A minibinder against a bacterial glyoxalase-family enzyme

Our target is a bacterial enzyme of the catechol 2,3-dioxygenase-like lactoylglutathione lyase family: MDMKLEVVILPVGDVDRAKGFYVERLGWRLDADFPIDDGYRIVQVTPPGSECSIIFGEGLTQQEAGTLHGLQLTVTDILKAQEELASRGVEVSGPFRDETGAFHHAGDTRRVPGVHPERASYGTFAAFKDLDGNEWFLQEVTERAPGR

We start from this 63-residue minibinder: MLTFDELTERIRELQKKYGYEDEEKWKAESRKLADENGWDINLVPSPPNKKGETRIIPQLRER

Predicted starting complex, target first:
Amino acid sequence: MDMKLEVVILPVGDVDRAKGFYVERLGWRLDADFPIDDGYRIVQVTPPGSECSIIFGEGLTQQEAGTLHGLQLTVTDILKAQEELASRGVEVSGPFRDETGAFHHAGDTRRVPGVHPERASYGTFAAFKDLDGNEWFLQEVTERAPGR
Amino acid sequence: MLTFDELTERIRELQKKYGYEDEEKWKAESRKLADENGWDINLVPSPPNKKGETRIIPQLRER
Repeated sequence: MDMKLEVVILPVGDVDRAKGFYVERLGWRLDADFPIDDGYRIVQVTPPGSECSIIFGEGLTQQEAGTLHGLQLTVTDILKAQEELASRGVEVSGPFRDETGAFHHAGDTRRVPGVHPERASYGTFAAFKDLDGNEWFLQEVTERAPGR
Repeated sequence: MLTFDELTERIRELQKKYGYEDEEKWKAESRKLADENGWDINLVPSPPNKKGETRIIPQLRER
């Protein structure tokens, strides 16, 4: 039985400001922005190429704004992705790599500045935050591991 | 051709007009409106809010 991550609730403060960041600045696809009732609004935005979306709004979650960490996107060229994000006014930390070269250890191990020396798939990371402080990682994936 | 925001506003107006009494009618009118303006529409239940409430919301994709 397949289980696919469909949506992730993202805690934000000002919903219009968050919408502007993800839709206007990042250029992510707007799927829904619906003011269901007083104090209940849902905005759904989908990263390019993803089937999983983020949702944020009013009346949706009790989590404090900006407290979500560990969201990770894949890109095929992390230096170009950083350049594009920077050109859109997004401050990007990195590139960095895991000292051991281990898969998915960017948050759990010592970060070393710079790209993976061989540009190995999965080996290079970057990070950015939205305007509320929610944190996103980018991971460079040029070749998928078997079964992924 | 309506923009995303204009279409959303019109759908909200349809929802208010038909309210609790005729959910299928505002859904049908919303599908017709989206189609006429070159949008794909899904009318799906929202995730539950803090009170466990859900409502049908439009998800829109420009063709």

Nobody has measured binding here; every structure and outcome is a computed prediction.

The binder's first helix lies along a target strand, with F4 against target L30, D31 and A32, and T8, I11, R12 and Q15 around target F34. The binder's second strand also covers F34, and its L60 makes a backbone hydrogen bond with target D31. A binder loop, including P47, N49 and K50, reaches target Y40, I55, G59 and Q62. Each trial is compared with the working design, the best so far, which changes only when we keep an edit.

What would you expect from Q59V, in the binder's second strand? Result: expect stronger binding. The glutamine hydrogen-bonds to target Q44, whereas valine rests against target D31. Valine's preference for strands may steady this segment enough to outweigh the lost bond. We keep it.

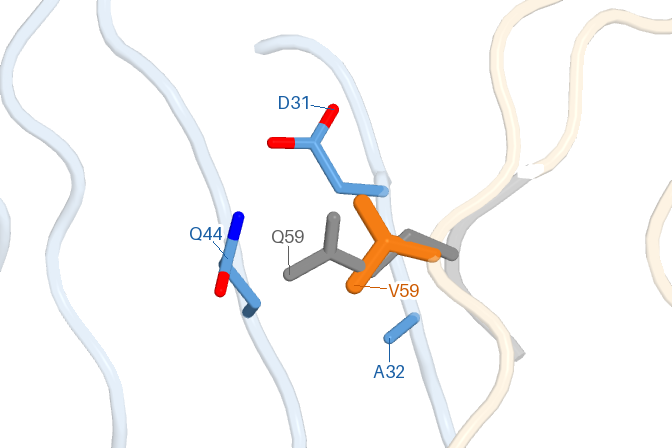
Q59V near target D31, A32 and Q44, with the old side chain gray, the new one orange and target residues blue. Each close-up shows one of several predicted models, with close polar atoms joined by dashes; the description keeps to bonds found in a majority of the models.

How would you characterise the impact of P47K/L60E, in the binder's loop and second strand? Result: the predicted bound state is greatly destabilised. No reliable pose emerges. Proline had touched target I55 and L60, and binder L60 had paired with target D31. Both positions become charged, and we cannot apportion the blame.

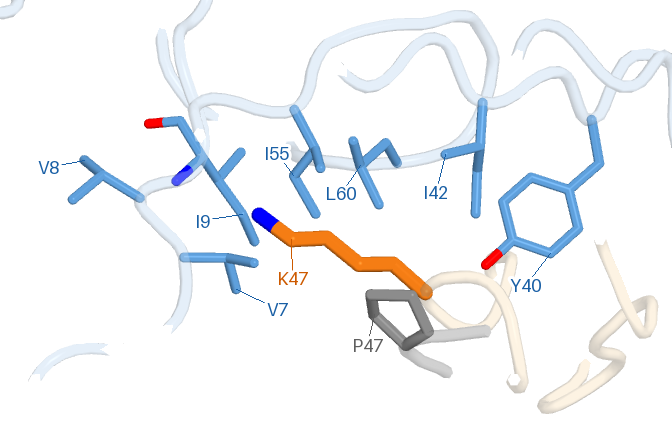
P47K, overlaid on the earlier pose, with target V7, I9, Y40, I42, I55 and L60.

Which way does affinity move with N49E, in the binder's loop? Result: sharply downward, in the prediction. Asparagine lies against target Y40, but with glutamate the model cannot place the binder confidently. A longer, charged side chain may not fit there.

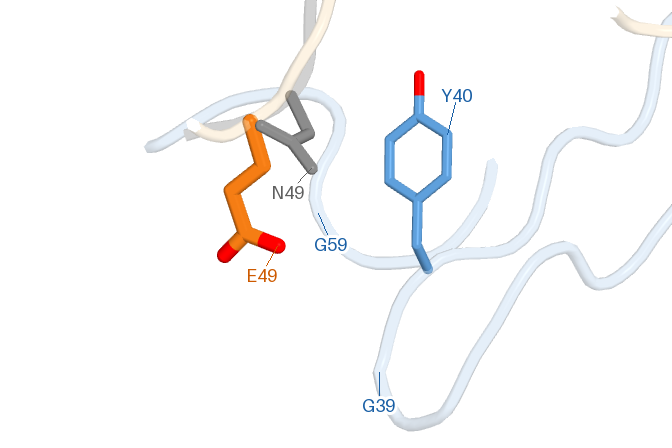
N49E beside target G39, Y40 and G59.

If we make K50Y in the same loop, do we lose affinity? Result: no, we are predicted to gain it. In the working design lysine touches only target G59. Tyrosine spreads over G59, T61 and Q62 and adds a backbone hydrogen bond with target L60, suggesting that a broad ring suits this target loop.

Binder P47 shifts too, meeting target V7 while losing target L60 and its bond to Y40. Binder D5 gains a salt bridge with target K19, though it also nears the like-charged D33. K50Y joins the working design.

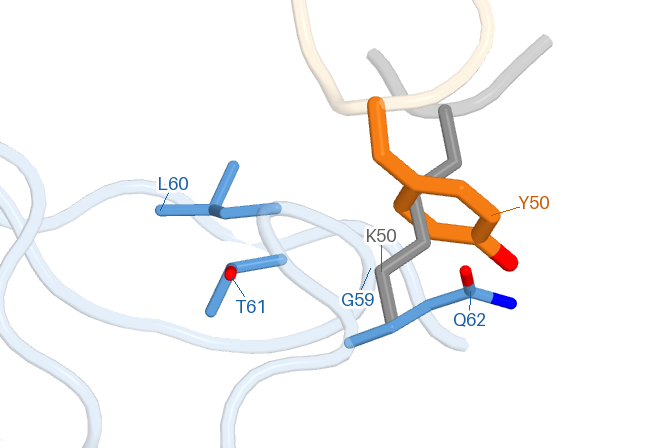
K50Y with target G59, L60, T61 and Q62, the old binder overlaid on the new pose.

What would you expect from P47K alone? Result: expect much weaker binding. Lysine touches target V7 and I55 just as proline does, but binder N49 loses a hydrogen bond to the target G59 backbone. Proline's rigidity probably shapes the loop, and a charge is ill suited to these hydrophobic neighbours.

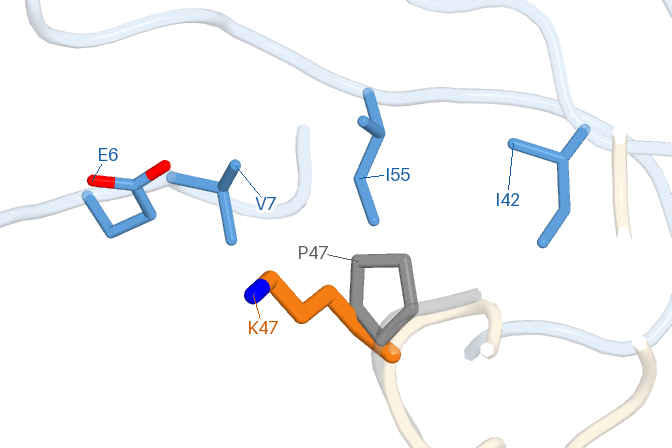
P47K among target E6, V7, I42 and I55.

How does P48L, at the next loop position, affect the bound state? Result: the model finds it strongly destabilised. Proline only grazes target I9, while leucine reaches target G59 and L60. Yet binder P47 leaves target V7, and binder N49 leaves target Y40, which binder Y50 now touches. The new contacts seem to come at the cost of the loop's seating.

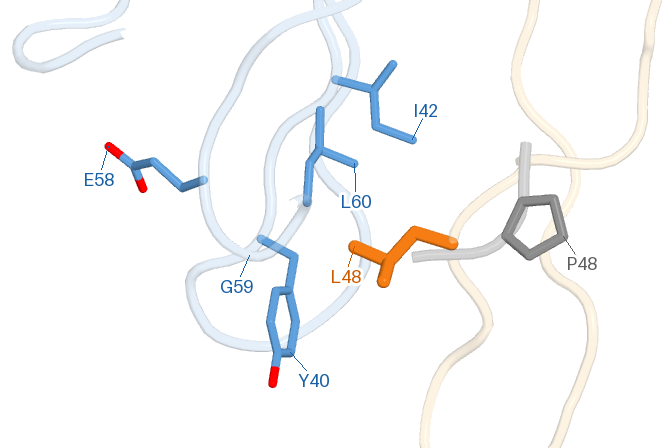
P48L with target Y40, I42, G59 and L60.

Where does P47R take affinity? Result: far downward, by prediction. Arginine keeps target I55, trades V7 for I9 and bonds through its backbone to Y40. However, binder N49 and Y50 lose their hydrogen bonds to the target loop. Again, replacing proline appears to unsettle its neighbours.

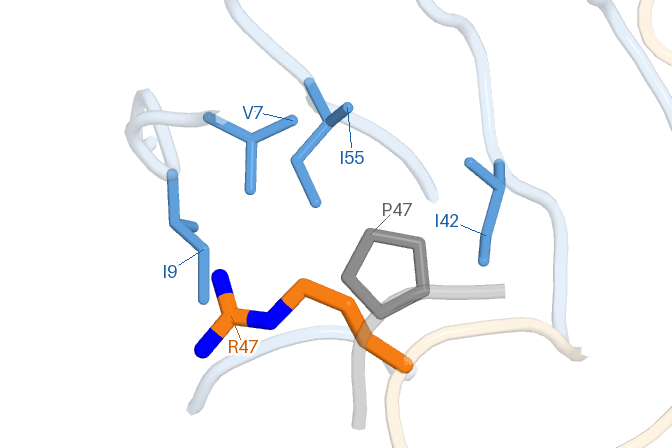
P47R among target V7, I9, I42 and I55.

If we make L60Y in the binder's second strand, do we lose affinity? Result: yes, predicted affinity falls. Leucine and tyrosine make the same backbone hydrogen bond with target D31, so the contacts do not explain the loss.

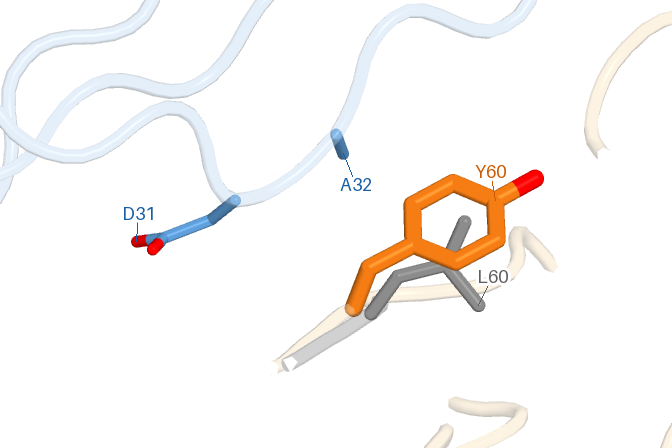
L60Y beside target D31 and A32.

What should we expect from P47L? Result: binding is likely to be much weaker. Leucine retains target V7 and I55 and adds I9, and binder S46 gains a hydrogen bond to target Y40. But binder N49 loses its hold on target G59 and L60. Since an uncharged replacement also fails, the common cause is more plausibly the loss of proline's backbone constraint.

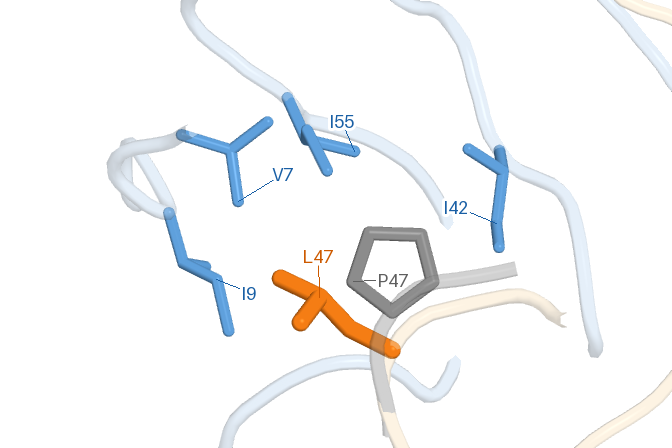
P47L among target V7, I9, I42 and I55.

How would you characterise F4H/L60D, in the binder's first helix and second strand? Result: the computed complex is severely destabilised. There is no dependable pose to inspect. Both hydrophobic side chains beside the target's D31 strand become polar, and either change could be responsible.

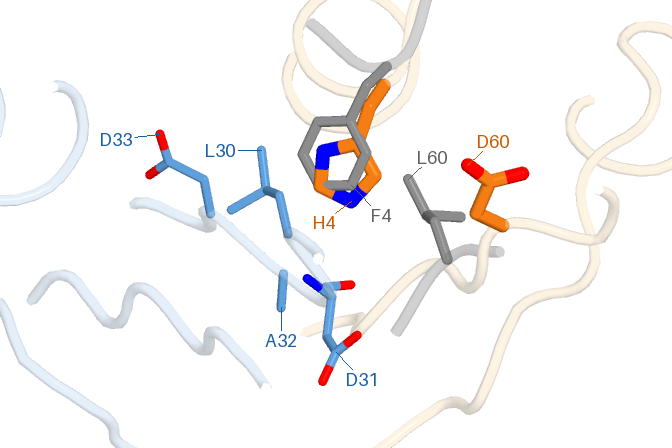
F4H/L60D, overlaid on the earlier pose, with target L30, D31, A32 and D33.

Which direction does affinity move with Y50K/V59W? Result: the prediction moves steeply downward. Lysine still touches target G59, T61 and Q62, but tyrosine's backbone bond with target L60 is gone, as are binder N49's contacts with that loop. Tryptophan keeps valine's contact with target D31 and adds a hydrogen bond to Q44. Undoing K50Y probably costs something, though the two edits are not separated here.

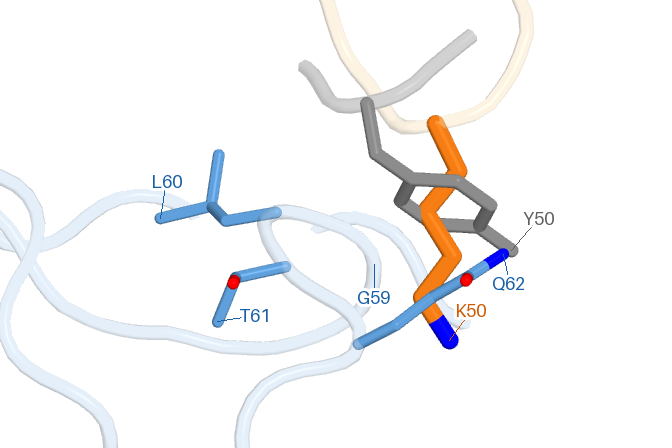
Y50K with target G59, L60, T61 and Q62.

Does F4E, in the binder's first helix, cost us affinity? Result: yes, a great deal, according to the model. Phenylalanine covers target L30, D31 and A32, while glutamate finds no lasting contact. Binder D5 also loses its salt bridge with target K19. An acid presumably suits neither the hydrophobic surface nor the nearby aspartates.

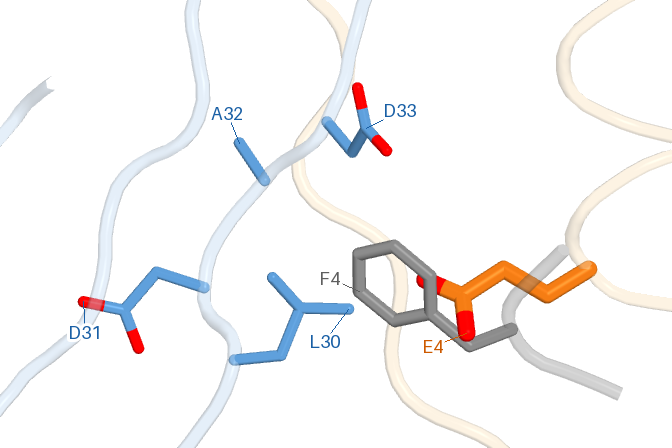
F4E near target L30, D31, A32 and D33.

What would you expect from S46V/P58W, in the binder's loop and second strand? Result: expect far weaker binding. Valine settles against target I42, which serine only brushes, and tryptophan touches target F34 as proline does. Meanwhile binder Q15 loses F34, binder Y50 loses target G59, and binder E53 loses a backbone bond to target Y40. Added bulk may displace the binder, but we cannot say which edit matters.

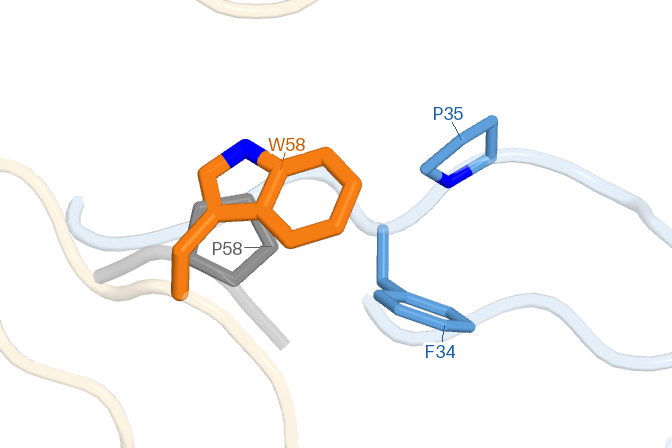
P58W beside target F34 and P35.

What does F4K do to the bound state? Result: it is heavily destabilised in the prediction. Phenylalanine's contacts with target L30, D31 and A32 give way to no trustworthy pose. Positive charge is no remedy despite the acidic neighbours, which points to the missing ring.

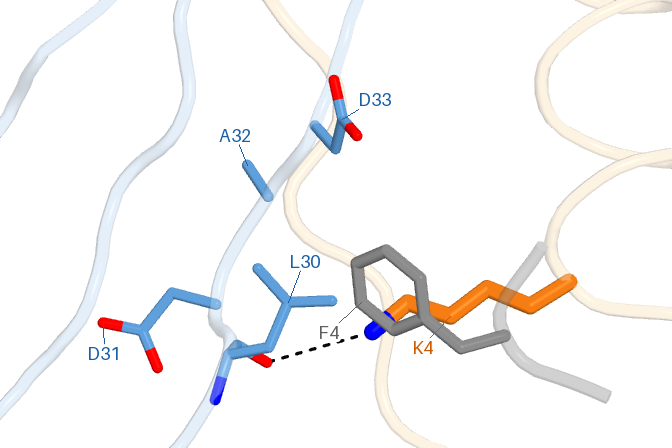
F4K near target L30, D31, A32 and D33.

Which way does affinity go with Q15N/W39Y, in the binder's first helix and first strand? Result: upward, as modelled. The shorter asparagine only skims target F34, where glutamine made fuller contact, and neither residue at binder position 39 touches the target consistently. The contacts offer no explanation, and neither edit can be credited alone. Both enter the working design.

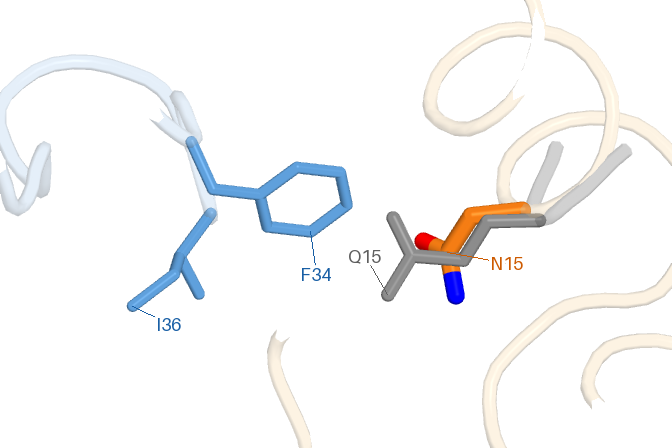
Q15N near target F34 and I36.

If we make I11V/Y50L, in the first helix and the loop, do we lose affinity? Result: yes, computed affinity falls sharply. Valine scarcely reaches target F34, against which isoleucine sat, and binder T8 loses F34 too. Leucine touches target G59 through Q62, but its backbone bonds to G59 instead of L60. Thinner cover on F34, a shifted loop, or both may be responsible.

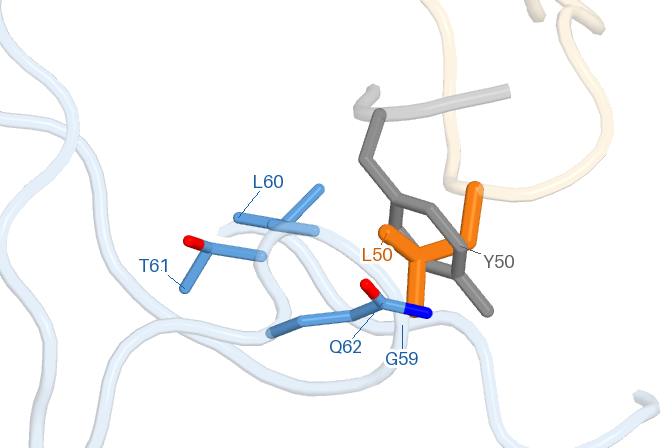
Y50L with target G59, L60, T61 and Q62.

What would you expect from F4T? Result: much weaker binding, probably. Threonine keeps target L30 but loses D31 and A32, apparently too short to replace the ring. A salt bridge gained between binder R55 and target D37 does not compensate.

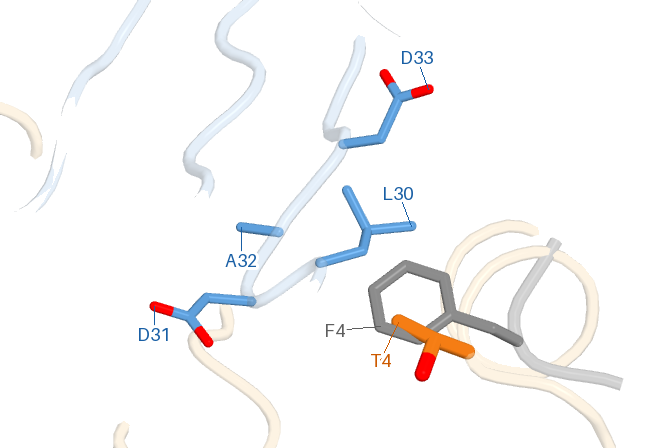
F4T near target L30, D31, A32 and D33.

How would you characterise the impact of F4M? Result: the modelled bound state is greatly destabilised. Methionine likewise retains only target L30. It is sizeable and hydrophobic, so the site seems to need phenylalanine's broad, flat shape as well.

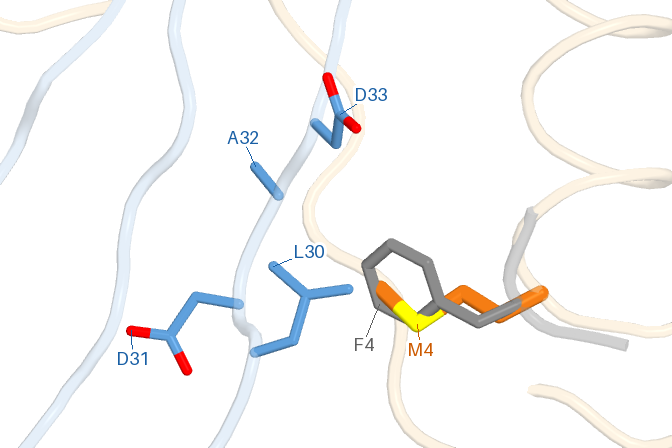
F4M near target L30, D31, A32 and D33.

Which direction does affinity move with Y50S? Result: a long way down, in the prediction. Serine hardly meets the target loop that tyrosine covered, and the backbone bond with target L60 disappears. Binder N49 also lets go of target G59 and L60. New links to target Y40 and D37 fall short, suggesting that tyrosine anchors this stretch.

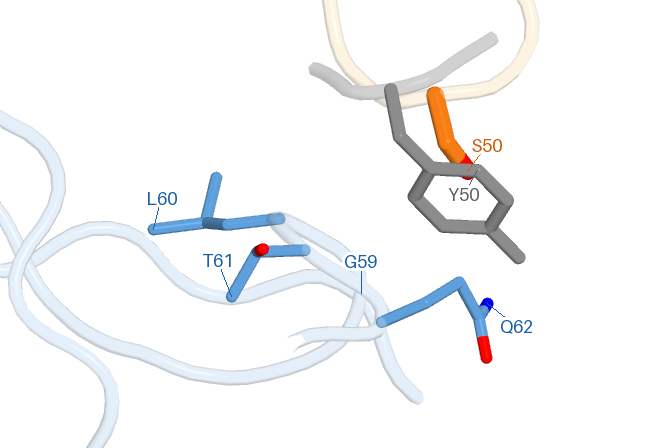
Y50S with target G59, L60, T61 and Q62.

The best design overall carries Q15N/W39Y/K50Y/Q59V. It is predicted to bind far better than the start, with a confidently modelled interface: MLTFDELTERIRELNKKYGYEDEEKWKAESRKLADENGYDINLVPSPPNYKGETRIIPVLRER

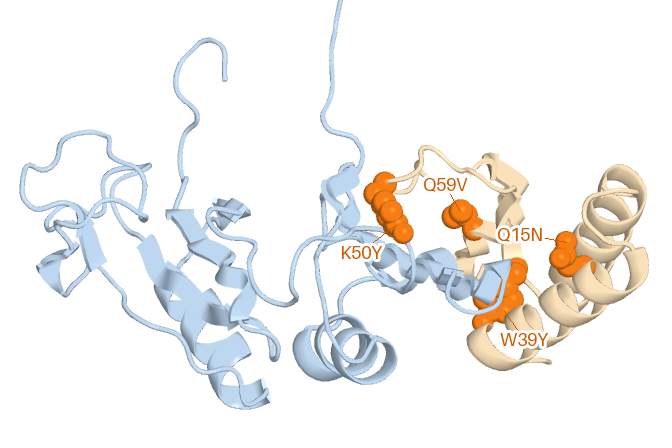
The final complex, with the target pale blue, the binder pale orange and side chains that differ from the start as orange spheres.

So what does this target want? Along its L30 to A32 strand, the predictions favor phenylalanine at binder position 4, valine at 59, and leucine at 60 with its backbone bonded to target D31. Target F34 stays enclosed by binder T8, I11, R12, W26, I57 and P58, though none of these is tested alone. Asparagine at 15 and tyrosine at 39 are supported only as a pair.

In the binder's loop, the predictions favor prolines at 47 and 48, with P47 against target V7, I42 and I55. They also favor asparagine at 49 and tyrosine at 50, holding the target's G59 to Q62 loop through packing and hydrogen bonds to its backbone. They argue against replacing the rings at 4 and 50, putting an acid at 49, or trading those prolines for larger side chains whose extra contacts come with losses next door.